Designing an antibody against a Rhodococcus hoagii EF-hand protein

The target is an EF-hand domain-containing protein from Rhodococcus hoagii: MTTRGTGSRNEADRVTLNAIAASLDAMIGSGASSKAAGVSGADLRRDFGLVHKFLTAYDIGQPGLVDADEFDRLVAQYT

The starting antibody Fv, numbered sequentially along each chain, is: VH: QVQLQESGPGLVKPSETLSLTCTVSGYSSISEHNWNWIRQPFGKGLEWMGYIDSNGNTYFNPSLKNRVTISRDTSKNQFSLKLSSVTAADTAVYYCARGNPFGLPYYWGQGTTVTVSS VL: DIQMTQSPSSLSASVGDRVTITCRASQDIKDILNWYQQKPGKAPKLLIYYTDALLSGVPSRFSGSGSGTDYTFTISSLQPEDIATYFCQQSNGYPWTFGGGTKLEIK

Predicted starting complex, target first:
């Protein structure tokens, strides 16, 4: 893993992912609100899984495991 | 890179308290992440014992509650395990490990063997 | 507690064989399932996290799959250096629990 300026990028991405995780946690916990937003329970679990994988990738020093397109989709959908 | 090293007595008498320390080095602060103790009795599987989080809160395996204490010393970048009232069943290799909020111990110490015997 | 039933407990296979190890959870663990390799006298080494995410540097012959309660670890073509004990571990619910392990040997 080698990244230019990743210290700053990694920190910003972690903050964003933690905010998304909080939103997903709330939607999963309240079940019914996800239906109104057009997001199924399965979609929420899949997206929580992606957030988990991306946060873990940063934690273990492997940011190359973070898919940029999926990251951007998560940001668009949950922020 | 993160390095963890267990230290403490290798022999503990029954009914006494097992006490271990994990020293963390390599640009990792004990004030960040989750810091775990995990043990492996000989010929058996691994058992998560507990962790201390970045805020100093502790979480323990219910099977060991009332016997386990986990603490930290931020000035020495160390965290410690105490297991009270030990028996032969507590004989195991003890590992310290850094984990993330999702319960993934990734950086492990080399392990230290503790034998409980008279 | 979430019980992790890992099978088989031991396995003997030839170099080049496809090896499959399974873990079954007593309840849905929502894909939060990790796989470790442990060689004698060493700490466990993480190979795969969150069901199927391989760590960098882990050979591509290793893979993971599954969902819900049923999870599988596969070595597509066994190599001599793969002799080890393999463990699954769930972290969906406290306490975090490990499978009993699979001791893998070469015939």
């Amino acid at each position: 893993m080698t990244t230019r300026g990743t210290g700053s990028r990694n920190e910003a991405d972690r903050v964003t992912l933690n905010a998304i995780a909080a939103s997903l946690d709330a939607m999963i916990g309240s079940g019914a609100s996800s239906k109104a937003a057009g997001v199924s329970g399965a979609d929420l679990r899949r997206d929580f899984g992606l957030v988990h994988k991306f946060l873990t990738a940063y934690d273990i020093g492997q940011p190359g495991l973070v898919d940029a397109d999926e990251f951007d989709r998560l940001v668009a959908q949950y922020t | 890179q993160v390095q963890l090293q267990e230290s403490g007595p290798g022999l503990v008498k029954p009914s006494e308290t097992l006490s271990l320390t994990c020293t963390v080095s390599g640009y990792s602060s004990i004030s960040e992440h989750n810091w775990n103790w995990i043990r492996q009795p000989f010929g058996k599987g691994l058992e998560w014992m507990g962790y201390i989080d970045s805020n100093g809160n502790t979480y323990f395996n219910p099977s060991l509650k009332n016997r386990v204490t986990i603490s930290r010393d931020t000035s020495k970048n160390q965290f410690s395990l105490k297991l009270s009232s030990v028996t032969a069943a507590d004989t195991a290799v003890y590992y310290c490990a850094r984990g993330n909020p999702f319960g993934l111990p990734y950086y492990w110490g080399q392990g230290t063997t503790v034998t409980v015997s008279s | 507690d979430i019980q992790m039933t890992q099978s088989p407990s031991s396995l003997s296979a030839s170099v080049g064989d496809r090896v499959t190890i399974t873990c079954r959870a007593s309840q849905d663990i929502k894909d939060i399932l990790n796989w470790y390799q442990q060689k004698p006298g060493k700490a466990p080494k993480l190979l795969i996290y969150y069901t199927d995410a391989l760590l960098s540097g882990v050979p591509s012959r290793f893979s993971g799959s599954g969902s819900g309660t049923d999870y599988t670890f596969t070595i597509s073509s066994l190599q001599p250096e793969d002799i080890a004990t393999y463990f699954c571990q769930q972290s969906n619910g406290y306490p975090w629990t490990f499978g009993g392990g699979t001791k893998l040997e070469i015939k």

All structures and outcomes here come from computer prediction rather than a lab assay.

Problem: What do the light-chain swaps Y50R and D52S do to the starting design?

Solution: The candidate scores far below the start, which remains the current lead. Light-chain Y50 lies against target G49, H52 and K53, and light-chain D52 forms a salt bridge with that lysine. The candidate cannot be placed reliably, but removing a negative charge and adding a positive one beside a lysine is a plausible cause.

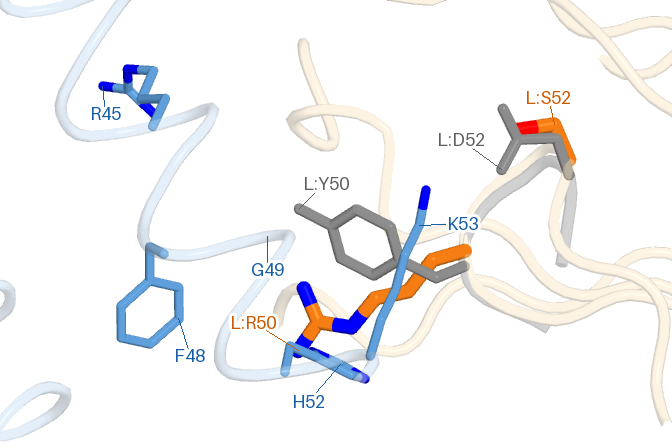
Light-chain Y50R and D52S are overlaid on the earlier pose near target G49, H52 and K53, with old side chains gray, new ones orange and target residues blue. Each close-up shows one of several predicted models, with close polar atoms joined by dashes; the text follows the consensus of the predictions, so the two can differ.

Problem: How about heavy-chain R98H and N100R with light-chain D28E?

Solution: Predicted affinity decreases sharply. In the lead's CDR-H3 loop, R98 forms a salt bridge with target D59 and N100 hydrogen-bonds to target T56, while light-chain D28 has no stable partner. No dependable pose emerges, though a shorter, mostly neutral histidine probably replaces arginine poorly opposite an aspartate.

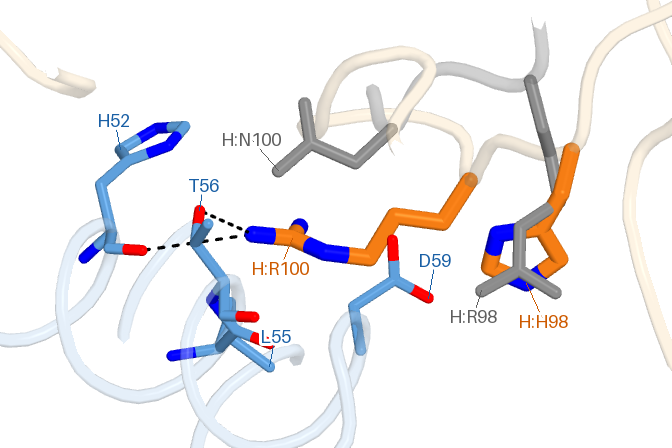
Heavy-chain R98H and N100R appear with target T56 and D59.

Problem: What happens with heavy-chain N100Y and F102Y plus light-chain L55I?

Solution: This is a much poorer predicted binder. In the lead, heavy-chain F102 nestles against target F48, H52 and L55, and light-chain L55 meets target I60 and Q62. The tyrosines may crowd CDR-H3, but the new structure is too uncertain to tell.

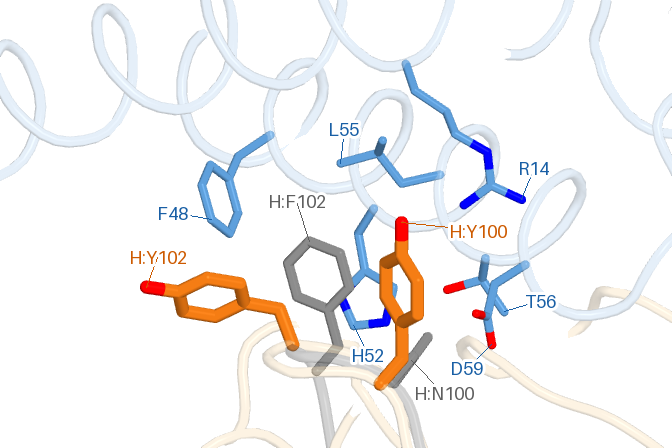
Heavy-chain N100Y and F102Y are overlaid on the earlier pose near target F48, H52, L55 and T56.

Problem: What comes of heavy-chain Y106F with light-chain N92G?

Solution: The candidate scores above the start and becomes the current lead. Heavy-chain 106 loses its hydroxyl but keeps its ring against target I60, a suitably nonpolar partner. Light-chain 92, in CDR-L3, has no consistent contact on either side of this comparison. Target D59 now hydrogen-bonds to heavy-chain N100 instead of heavy-chain H33. These small shifts do not clearly explain the gain.

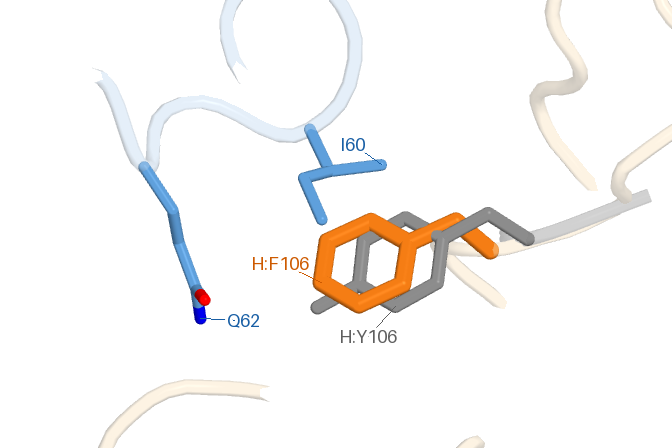
Heavy-chain Y106F is shown beside target I60 and Q62.

Problem: How does the lead respond to light-chain K30F, D31E and I32E, all in CDR-L1?

Solution: Predicted affinity increases, and all three swaps are carried forward. Light-chain 30 and 31 have no lasting contacts beforehand. Now F30 rests on target A42, R45 and R46, and E31 forms a salt bridge with target R46, as does light-chain D28. Light-chain 32 trades packing on target H52 for a hydrogen bond to it and contact with target G49.

Light-chain Y49 and Y50 also gain contacts, while heavy-chain R98 and N100 lose hydrogen bonds to target D59. A more acidic loop probably suits this arginine-bearing stretch of helix, though no single swap can take the credit.

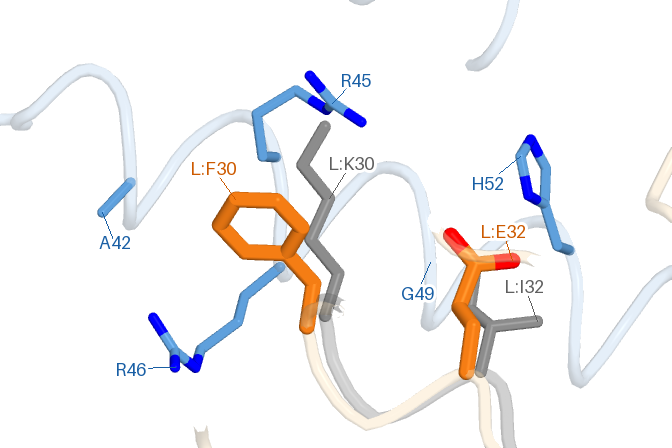
Light-chain K30F and I32E appear with target A42, R45, R46, G49 and H52, the old binder overlaid on the new pose.

Problem: What is the effect of light-chain D52V and G92Y?

Solution: The pair is predicted to be very harmful. Valine cannot keep the salt bridge from light-chain D52 to target K53. In the current lead, the backbone of light-chain G92 hydrogen-bonds to target R45, which a bulky tyrosine might disturb. There is no trustworthy pose to check this against.

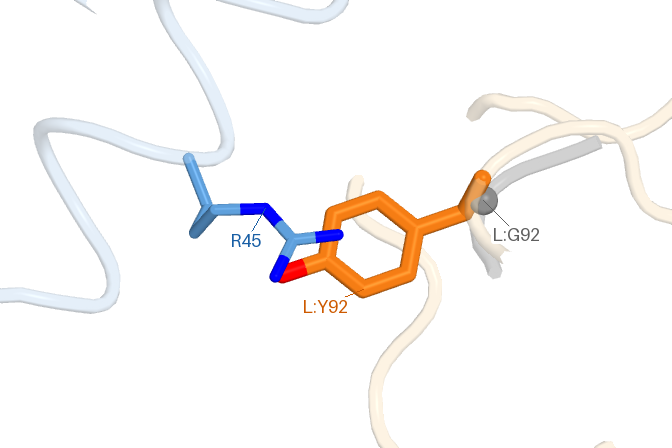
Light-chain G92Y is overlaid on the earlier pose beside target R45.

Problem: How does heavy-chain L104F fare with light-chain D28P and Y50W?

Solution: It scores far below the current lead. Proline removes the salt bridge from light-chain 28 to target R46, and light-chain F30 and E31 stop packing against that arginine. The tryptophan keeps target G49 and K53 but loses L50, while heavy-chain 104 goes from resting on target T56 to grazing it. A salt bridge gained between heavy-chain R98 and target D59 apparently cannot compensate.

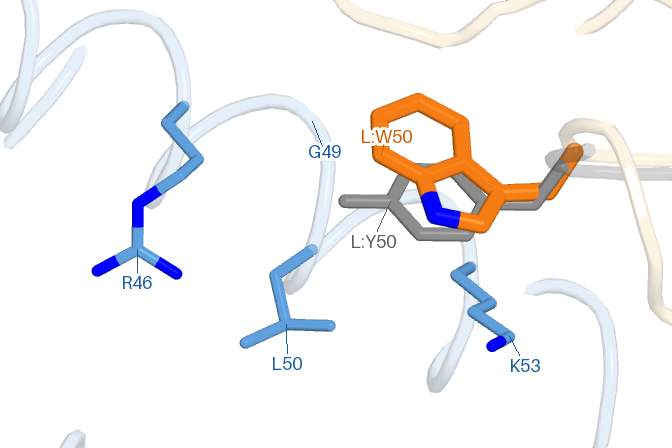
Light-chain Y50W is drawn with target R46, G49, L50 and K53.

Problem: What if heavy-chain N100Y and F106K accompany light-chain Y50I?

Solution: Predicted affinity decreases steeply, and the binding geometry is unresolved. The swaps replace the lead's hydrogen-bond partner for target T56, its ring on target I60 and its ring across target G49, L50 and K53. A charged lysine seems ill suited to I60, but any of the three could contribute.

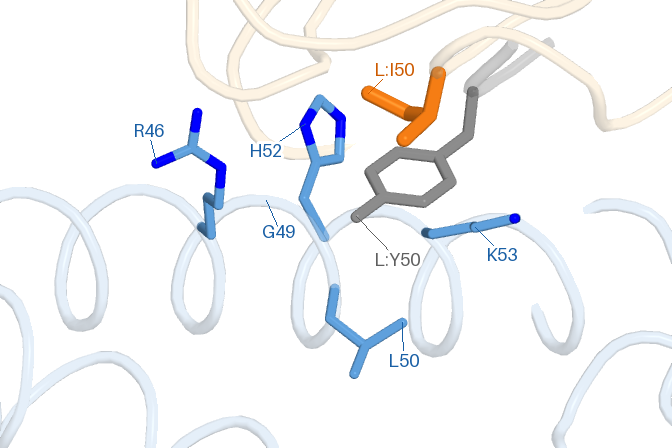
Light-chain Y50I appears near target G49, L50 and K53.

Problem: What do heavy-chain L104F and F106W do alongside light-chain L55W?

Solution: They make a poorer predicted binder. Both tryptophans lie on target I60, which light-chain L55 only skims, and heavy-chain W106 also reaches target T56. However, heavy-chain 104 leaves T56, heavy-chain F102 leaves target L55, and light-chain E32 and Y49 lose hydrogen bonds to target H52 and K53, respectively. The larger rings may win contact at their neighbors' expense.

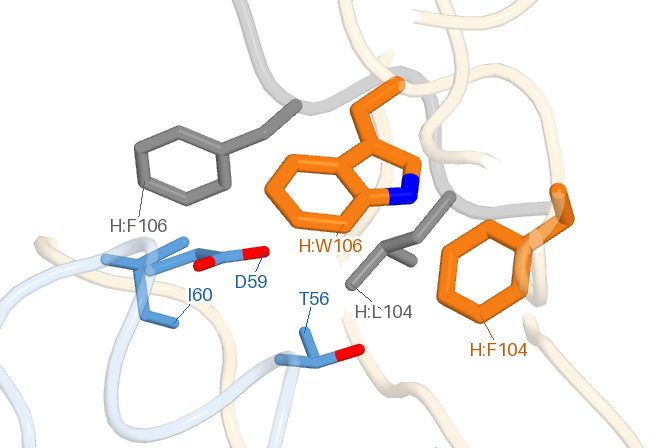
Heavy-chain L104F and F106W are shown with target T56, D59 and I60.

Problem: And heavy-chain F106W paired with heavy-chain L104S?

Solution: This also scores below the current lead. Tryptophan again covers target T56 and I60, the small serine gives up leucine's contact with T56, and light-chain E32 loses its hydrogen bond to target H52. Either removing the leucine or adding the tryptophan could be responsible.

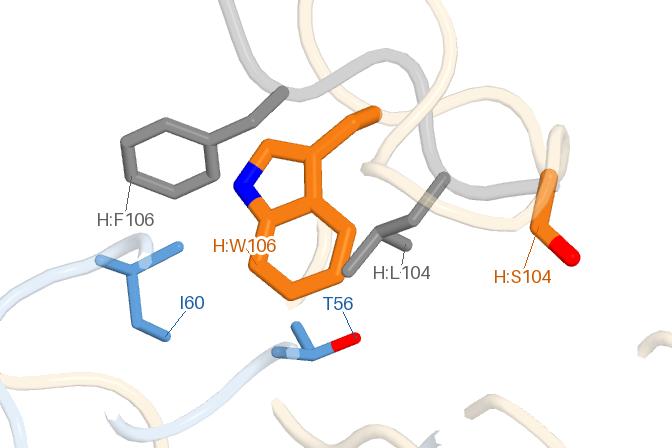
Heavy-chain L104S and F106W appear beside target T56 and I60.

Problem: Where do light-chain E32D and L54R leave the design?

Solution: Predicted affinity decreases. Light-chain E32 touches target G49 and hydrogen-bonds to target H52, whereas aspartate, one carbon shorter, merely brushes H52. Light-chain 54 stays at the fringe of target Q62 and L65 either way. Lost reach is a reasonable guess, although the added positive charge could matter too.

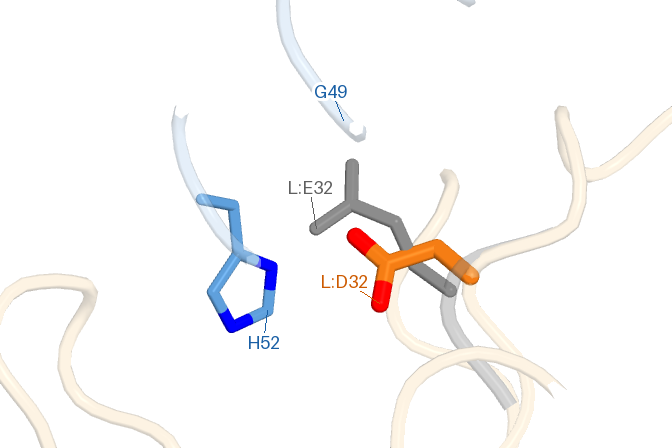
Light-chain E32D is drawn with target G49 and H52.

Problem: What follows from heavy-chain F102I with light-chain E31P and E32R?

Solution: The candidate is a far poorer predicted binder, with no reliable placement. It removes the heavy-chain ring on target H52 and L55, along with the light-chain salt bridge to target R46. Proline may also distort CDR-L1, and the new arginine may be repelled by target R45 and R46.

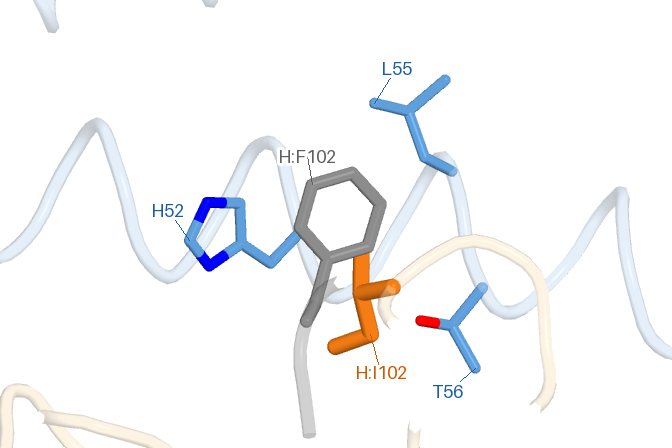
Heavy-chain F102I is overlaid on the earlier pose near target H52, L55 and T56.

Problem: How do heavy-chain H33K and F102H compare with the lead?

Solution: Together they are predicted to be harmless, scoring about the same, and the lead is unchanged. In CDR-H1, lysine turns a glancing contact with target D59 into a salt bridge. Heavy-chain H102 keeps target H52 but loses target L55, and light-chain E32 exchanges its hydrogen bond to H52 for a salt bridge with target R45. Gains and losses may cancel.

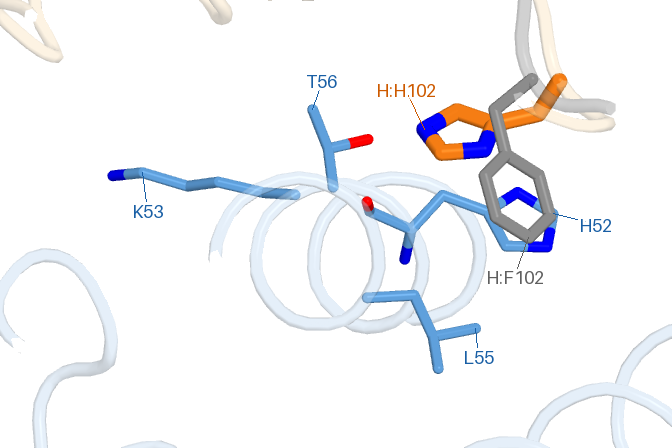
Heavy-chain F102H is shown with target H52 and L55.

Problem: What about light-chain Y50R together with L55F?

Solution: This CDR-L2 pair scores far below the current lead and yields no credible pose. Arginine again replaces the tyrosine lying across target G49, L50 and K53, possibly bringing like charges together. Light-chain L55 only skims target I60 and Q62, but a bulkier residue there may add to the damage.

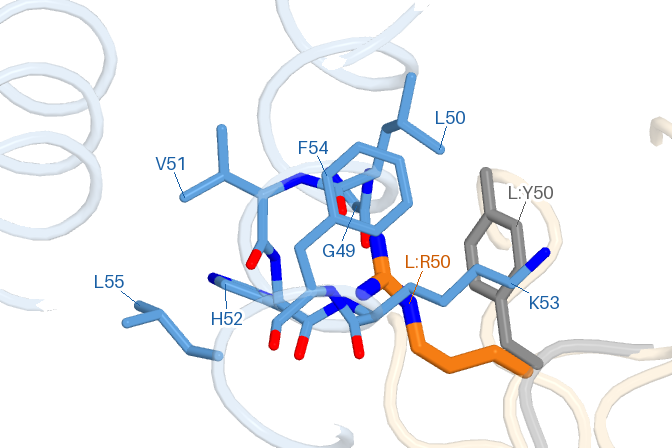
Light-chain Y50R is overlaid on the earlier pose near target G49, L50 and K53.

Problem: What results from heavy-chain F102L and light-chain L55Q?

Solution: The swaps are predicted to be strongly harmful. A branched side chain replaces the ring on target H52 and L55, and a polar one replaces the leucine near target I60. With the candidate's position uncertain, the contacts do not explain so large a drop.

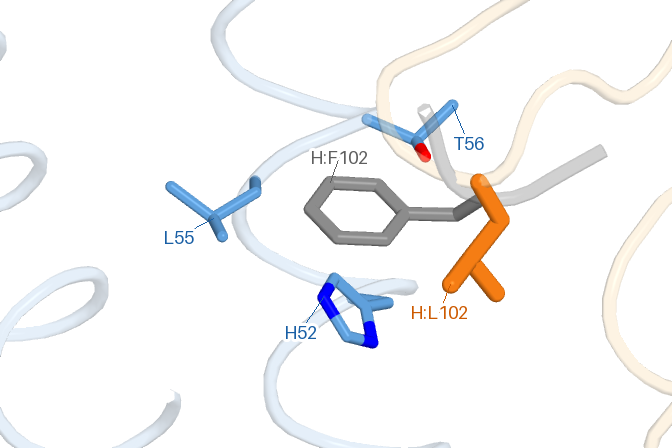
Heavy-chain F102L appears with target H52, L55 and T56.

Problem: How does heavy-chain N100Y do with light-chain Y50F and S56I?

Solution: Predicted affinity decreases greatly, and no pose is convincing. In the lead, light-chain S56 touches target Q62 and shares a backbone hydrogen bond with it. Light-chain Y50F removes only a hydroxyl, whereas heavy-chain N100Y puts a large ring where a small amide bonds to target T56. Every candidate with N100Y fares badly, making it a suspect, though it is never tested alone.

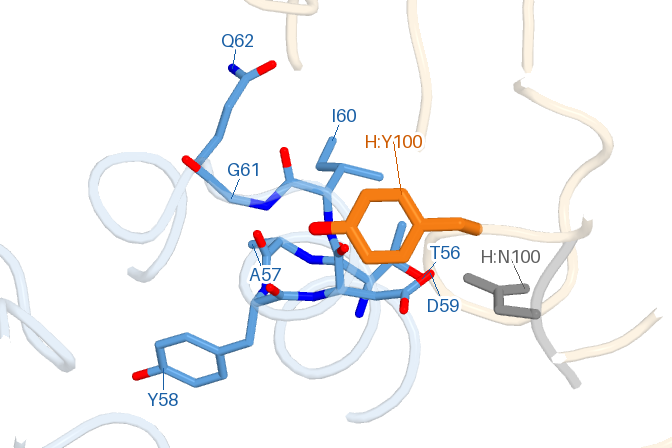
Heavy-chain N100Y is overlaid on the earlier pose near target T56, D59 and I60.

Problem: What does heavy-chain F102Q do with light-chain S91G?

Solution: The candidate is a better predicted binder and becomes the current lead. Glutamine keeps the contact with target H52 and gives up target L55, while heavy-chain P101 settles against target L55 and T56. Heavy-chain R98 gains a salt bridge with target D59, and light-chain E32 loses its hydrogen bond to H52. Light-chain 91 has no persistent contact before or after. The pair may let CDR-H3 seat more comfortably, but their effects cannot be separated.

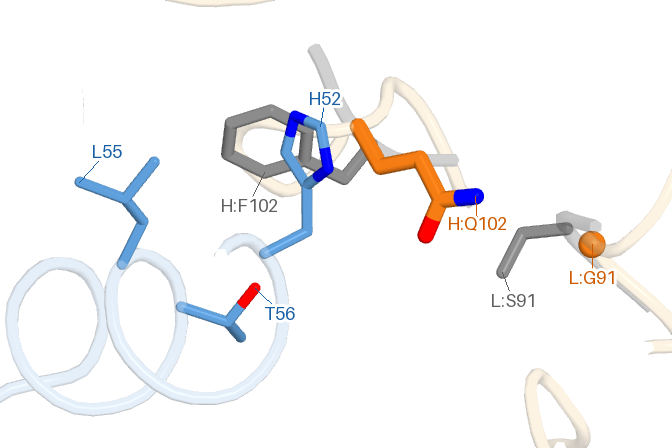
Heavy-chain F102Q and light-chain S91G are drawn with target H52, L55 and T56.

That candidate is the best overall and scores far above the start. It carries heavy-chain F102Q and Y106F with light-chain K30F, D31E, I32E, S91G and N92G.

Its sequence is: VH: QVQLQESGPGLVKPSETLSLTCTVSGYSSISEHNWNWIRQPFGKGLEWMGYIDSNGNTYFNPSLKNRVTISRDTSKNQFSLKLSSVTAADTAVYYCARGNPQGLPFYWGQGTTVTVSS VL: DIQMTQSPSSLSASVGDRVTITCRASQDIFEELNWYQQKPGKAPKLLIYYTDALLSGVPSRFSGSGSGTDYTFTISSLQPEDIATYFCQQGGGYPWTFGGGTKLEIK

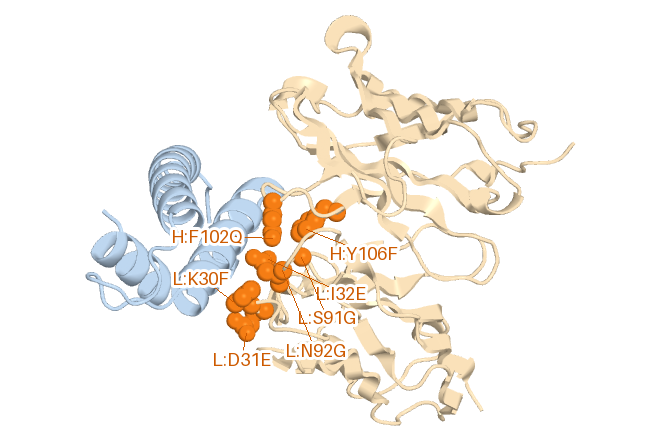
The final complex shows the target in pale blue and the binder in pale orange, with side chains that differ from the start as orange spheres.

The predictions favor a binder that matches the charges along this mostly helical site. That means acidic residues at light-chain 28 and 31 for target R46, another at light-chain 52 for target K53, and arginine at heavy-chain 98 for target D59. Glutamate is the favored residue at light-chain 32, although its hydrogen bond to target H52 appears dispensable.

Around those charges, the favored design uses aromatic rings: light-chain F30 on target A42, R45 and R46, light-chain Y50 over target G49, L50 and K53, light-chain Y49 against target K53, T56, I60 and L65, and heavy-chain F106 on target T56 and I60. Compact residues fill in, with heavy-chain N100 bonding to target T56, heavy-chain P101 covering target L55 and light-chain S56 meeting target Q62. Heavy-chain 102 can be polar while still touching target H52, and glycines are accepted at light-chain 91 and 92.

The predictions disfavor positive charge at light-chain 32 or 50, bulk at heavy-chain 100, and lysine or tryptophan at heavy-chain 106. Every candidate that replaces light-chain Y50, D52 or L55, or heavy-chain L104, also scores lower. Because the swaps always come in groups, these are patterns across candidates rather than verdicts on single residues.